User: The target is a PepSY domain-containing protein from Arthrobacter.

Target sequence: MPGSAAVDVDYSDDRQGWEVELISGGTEHEVLVLADGSEVLDQRDKGPADEEDRLAIESATVSLSEAIQTAQQAAAGDLEEASLEDEGDKPVWEVEIRAEGGGLTEVVIDAVSGEQIR

Starting minibinder: MSLEEEYERLKRELEEVMRSGDPERVRRFAEEYRAFARRAGGESRARNAGLVLFLAKIALWLEAQQ

Model: All structures and binding outcomes here are computer predictions, not measurements.

User: What does A49->V/V52->A do in the binder's third helix?

Model: Predicted binding is much stronger. Where A49 only grazes target L79, valine packs against target V9, W18, I68 and L79, while the smaller residue at 52 still meets target W18 and V33. Valine probably fills a hydrophobic hollow between the target's strands and helix, though neither substitution is tested alone. This design becomes the template, the running best on which new substitutions are made.

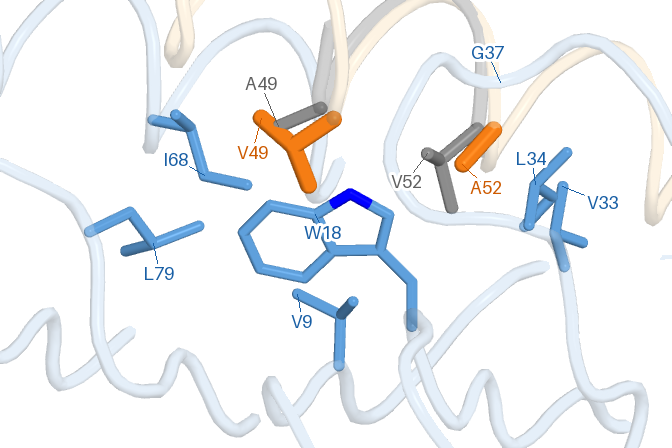
A49->V/V52->A near target V9, W18, V33, I68 and L79, with old side chains gray, new ones orange and target residues blue. In every panel, a dashed line is a polar contact in that particular model; the discussion ignores those that don't recur across predictions.

User: What about A56->N/K57->G, further along that helix?

Model: It is a far poorer predicted binder. In the template, A56 rests on target V20 and V31, and K57 brushes target P2, S4 and L22. The variant has no reliable pose. A polar amide may suit the valines badly, and glycine may loosen the helix, but the effects cannot be separated.

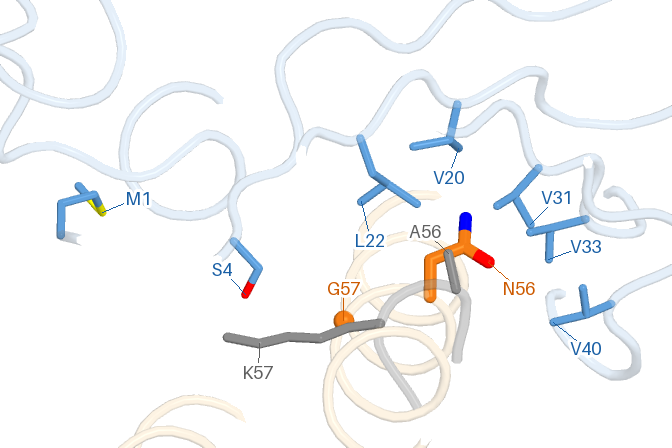
A56->N/K57->G with target S4, V20, L22 and V31.

User: And A46->L, near the start of helix 3?

Model: This is predicted to improve binding, and it joins the template. Alanine skims Q72 on the target's helix, whereas leucine lightly touches both I68 and Q72. Binder K57 also gains contact with target M1. The longer side chain may cover more of the helix, although its contacts are tenuous.

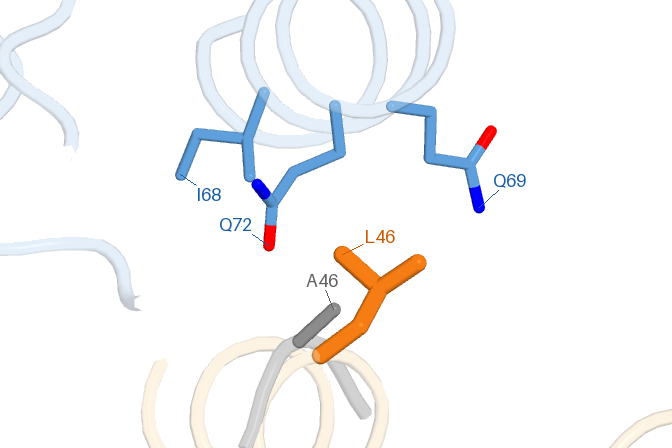
A46->L beside target I68, Q69 and Q72.

User: How does L55->M in helix 3 fare?

Model: Predicted binding is weaker, so leucine stays. L55 lies against S38, E39 and V40 in a target loop, while methionine makes only glancing contact with target V33, G37 and V40. In this template, branched leucine seems to fit the loop better than a flexible, unbranched chain.

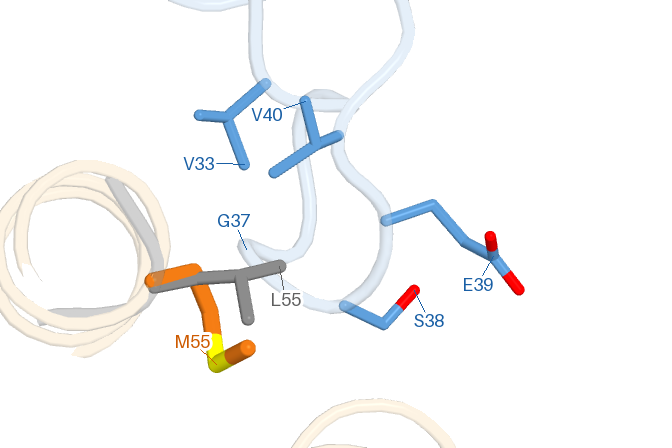
L55->M with target V33 and G37 through V40.

User: What happens with the charge reversal K57->E?

Model: It brings a large predicted loss. Lysine's packing against target M1 gives way to faint contact with target S4 and L22, and binder R45 loses its hydrogen bond to the backbone of target L79. The target is rich in acidic residues, so charge repulsion is a plausible cause.

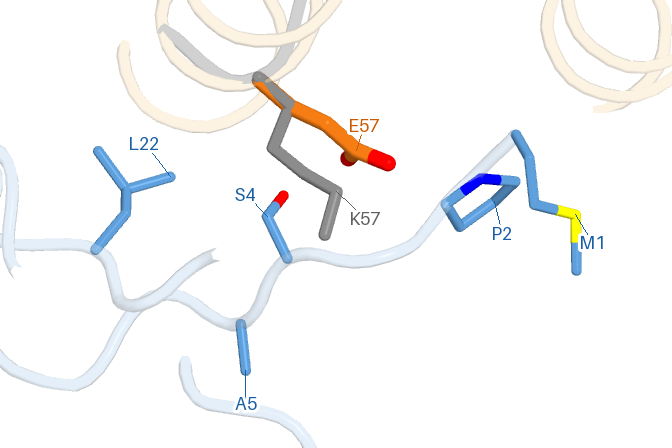
K57->E near target M1, S4 and L22.

User: And L51->N, also in helix 3?

Model: It is predicted to weaken binding. Leucine only brushes target D36 and G37, and asparagine actually sits more closely against G37, while binder K57 loses target M1. These contacts explain little, though asparagine's lower helix propensity may matter.

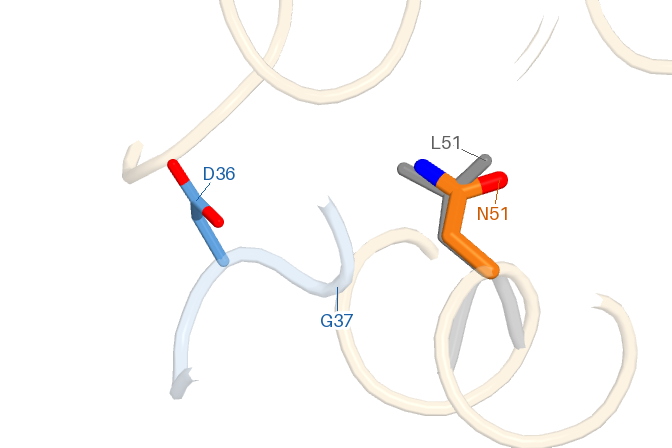
L51->N beside target D36 and G37.

User: What does A56->M do on its own?

Model: It is predicted to impair binding severely, and no dependable pose emerges. Alanine fits against V20 and V31 on the target's strands. Since methionine is also hydrophobic, size is the likely problem: a long side chain could hold the helix away from the sheet.

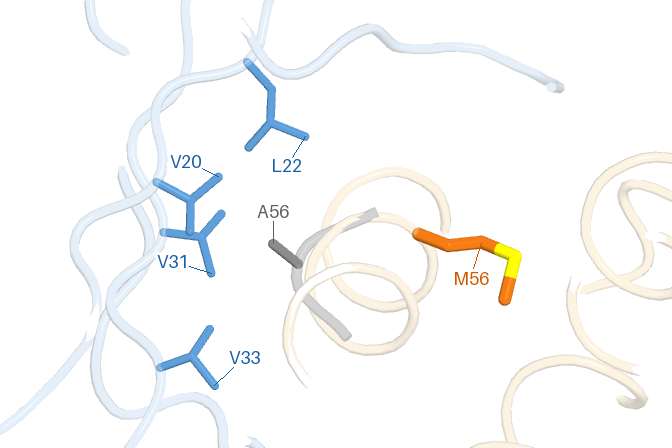
A56->M laid onto the template's pose, with target V20, L22, V31 and V33.

User: What about Y33->V, in the binder's second helix?

Model: This design is a far better predicted binder and becomes the template. Tyrosine grazes target G37, and valine has no consistent target contact. Elsewhere, binder K11 gains a hydrogen bond to target Q69 and binder L51 settles onto G37, while binder L55 and K57 lose their packing against target V40 and M1, respectively. The benefit looks indirect, perhaps because removing the ring lets the helices sit differently. It also suggests that the M1 contact is dispensable.

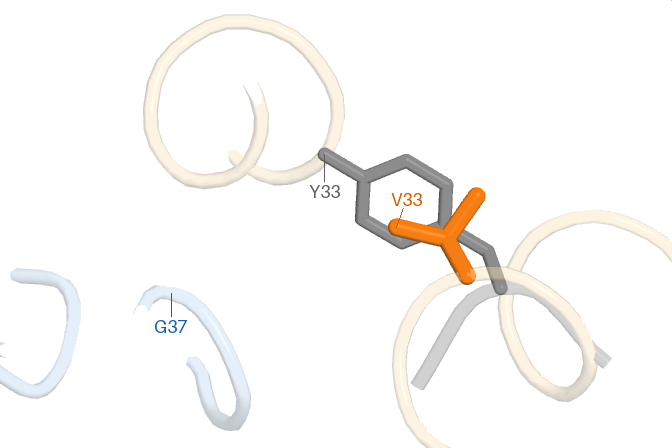
Y33->V beside target G37.

User: How does V49->W compare with that template?

Model: Predicted binding is much weaker. Tryptophan keeps target W18, I68 and L79, but trades V9 for S65 and Q69 on the target's helix. Binder K11 loses its bond to Q69, and binder R45 loses both its hydrogen bond to the L79 backbone and its salt bridge to target E80. The ring probably overfills the hollow and displaces these polar pairs.

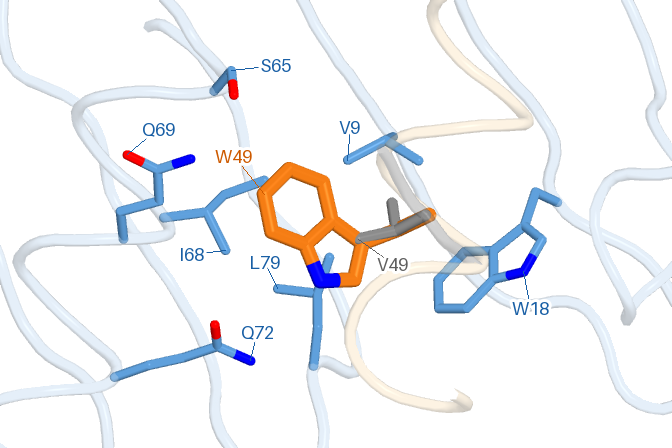
V49->W among target V9, W18, S65, I68, Q69 and L79.

User: And L46->F/L60->D, toward opposite ends of helix 3?

Model: The pair gives a large predicted loss. In the template, L46 rests on target Q72 and L60 on target L22 and H29, but the variant cannot be placed with confidence. An added carboxylate near an acidic target could be responsible, as could the bulky ring at 46.

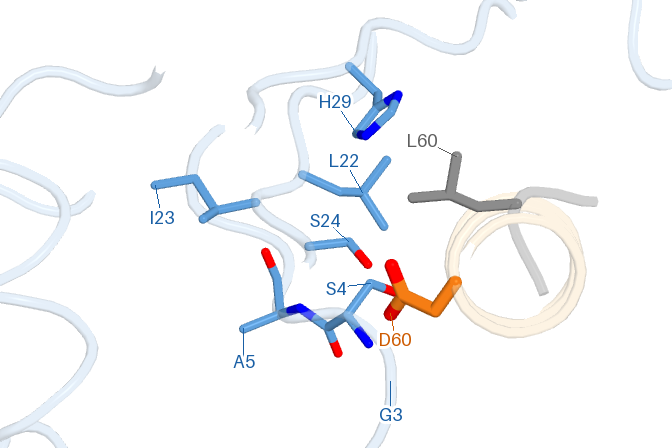
L60->D laid onto the template's pose, near target L22, S24 and H29.

User: What does E63->D do, late in helix 3?

Model: Predicted binding is about the same, and the template keeps glutamate. E63 hydrogen-bonds to target Q43, which the shorter aspartate hardly reaches. That bond appears to contribute little, perhaps because water competes for it.

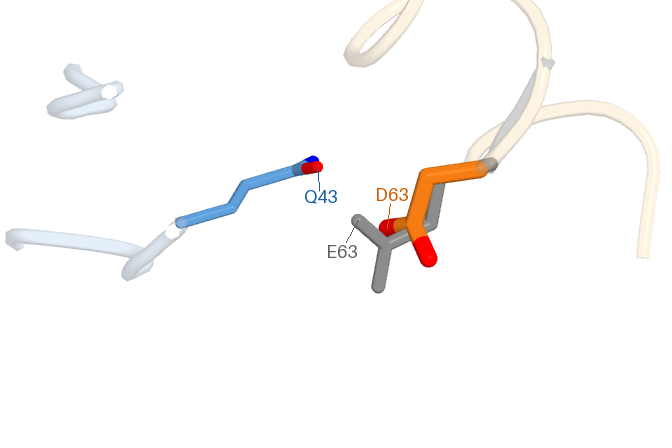
E63->D beside target Q43.

User: And L60->N by itself?

Model: The prediction is essentially unchanged, so leucine stays. Asparagine retains target H29 but gives up target L22, and binder A56 also loses L22. Position 60 apparently does not require a hydrophobic side chain.

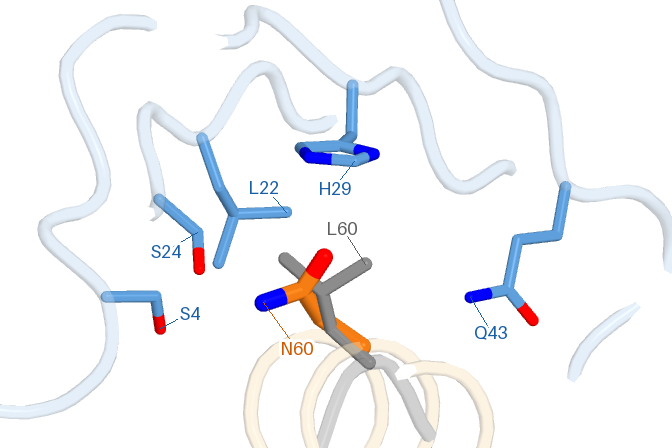
L60->N with target L22, S24 and H29.

User: What about A52->F/L60->W?

Model: This is a much poorer predicted binder, with no trustworthy pose. Template A52 nestles against target W18 and V33, and L60 against target L22 and H29. Large rings may not fit along this face of the helix, though either substitution could account for the loss.

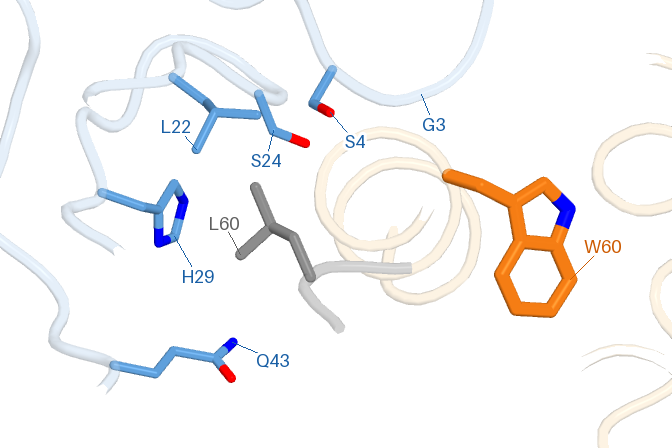
L60->W laid onto the template's pose, near target L22, S24 and H29.

User: How does A59->V in helix 3 fare?

Model: Predicted binding holds level, and the substitution is not kept. Alanine lightly touches target V40 and Q43, while valine packs against V40. However, binder R34 loses target S38 and binder E63 loses its bond to Q43, so the changes may cancel.

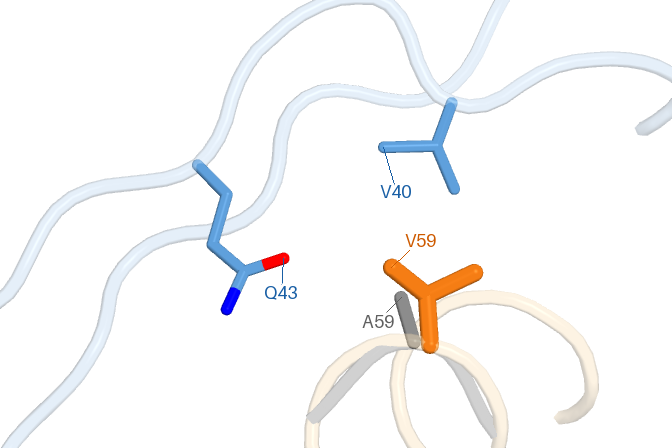
A59->V beside target V40 and Q43.

User: What happens with M18->L/N48->A, in helices 1 and 3?

Model: They are predicted to weaken binding greatly. In the template, N48 lies against target D36, and M18 has no lasting target contact. The variant's pose is too uncertain for contacts to explain the loss. One possibility is that changing M18 disturbs the binder's own packing.

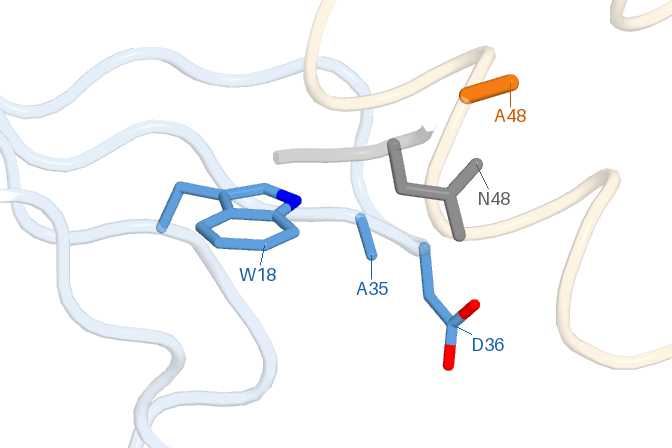
N48->A near target W18, A35 and D36.

User: And the combination N48->A/L55->M?

Model: It is a comparable predicted binder, so the template stands. Alanine still meets target D36. Methionine exchanges leucine's packing against target S38 and E39 for light contact with V33, G37, S38 and V40. Binder R34 and R38 gain salt bridges to E39 and binder A37 gains G37, possibly offsetting the looser fit and the loss of binder K11's bond to target Q69. Alanine at 48 is therefore tolerated here, which casts suspicion on M18->L in the previous design without isolating it.

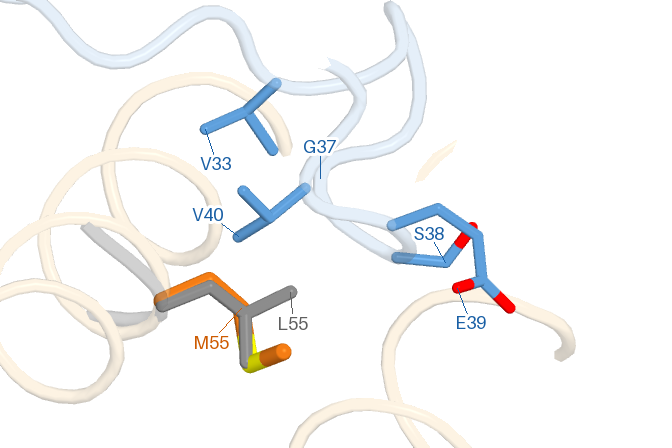
L55->M alongside target V33, G37, S38, E39 and V40.

User: What does L51->T/A56->I do?

Model: Predicted binding is far weaker. Threonine replaces leucine's packing on target G37 with a hydrogen bond to its backbone, and isoleucine adds target V33 to alanine's V20, L22 and V31. Binder L46 also gains target I68 and Q69. Yet binder K11, R34 and R45 lose their links to target Q69, S38 and E80, respectively. Bulk at 56 may shift the helix, in line with A56->M, although threonine could contribute too.

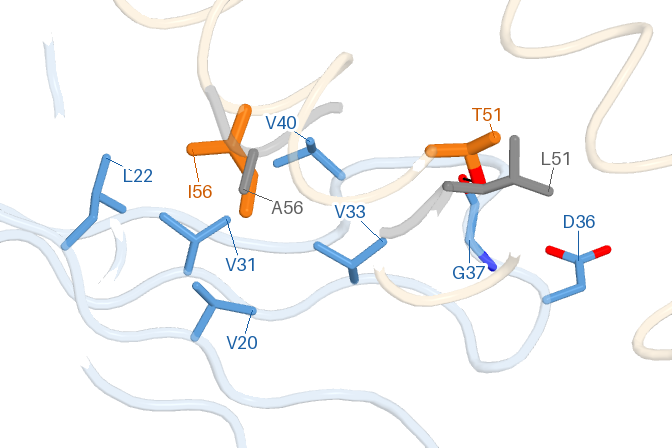
L51->T/A56->I with target V20, L22, V31, V33 and G37.

User: What about A37->N in helix 2?

Model: It gives a large predicted loss. Alanine sits against target S38, whereas asparagine meets target G37. Binder A59 gains target V40, but binder L51, L55 and A56 lose target G37, E39 and L22, respectively. The larger, polar side chain probably crowds the loop and alters how helix 3 lies.

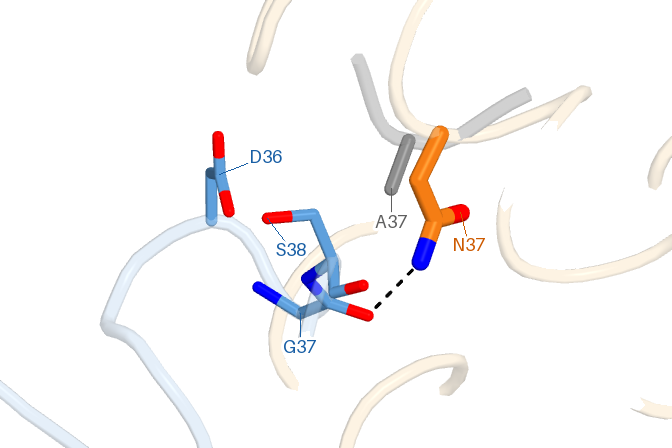
A37->N beside target D36, G37 and S38.

User: Which design is best overall?

Model: The template carrying Y33->V/A46->L/A49->V/V52->A, which is a far better predicted binder than the starting design and has a confidently modelled interface.

Its sequence: MSLEEEYERLKRELEEVMRSGDPERVRRFAEEVRAFARRAGGESRLRNVGLALFLAKIALWLEAQQ

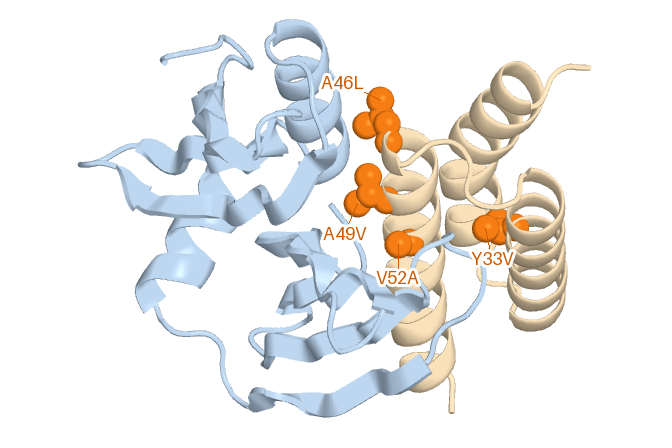
The whole final complex, with the target pale blue, the binder pale orange and side chains that differ from the start as orange spheres.

User: What does this target want from a binder?

Model: The predictions favor a helix with a compact hydrophobic face lying across the target's strands and against its helix. Binder V49 fits among target V9, W18, I68 and L79, and binder L53, never varied, meets target V9, V20, L64 and S65. Beside them, alanine is favored at 56, over target V20, L22 and V31, and probably at 52, over target W18 and V33.

Around that core, they favor leucine at binder 46 by the target's helix, and leucines at 51 and, less firmly, 55 along the target's D36 to V40 loop. Near that loop, helix 2 does better with alanine than asparagine at 37, and with valine than tyrosine at 33. The polar links from binder R45 to target L79 and E80, and from binder K11 to target Q69, may be worth keeping, though neither residue is tested directly. Binder positions 59, 60 and 63 tolerate modest changes.

The predictions disfavor tryptophan at 49, bulk at 56, asparagine at 51 and glutamate at 57. Aromatics at 46, 52 or 60, aspartate at 60, glycine at 57 and leucine at 18 are suspect only from paired substitutions. Extra contacts at one position are no assurance of stronger predicted binding when the rest of the interface shifts to make room.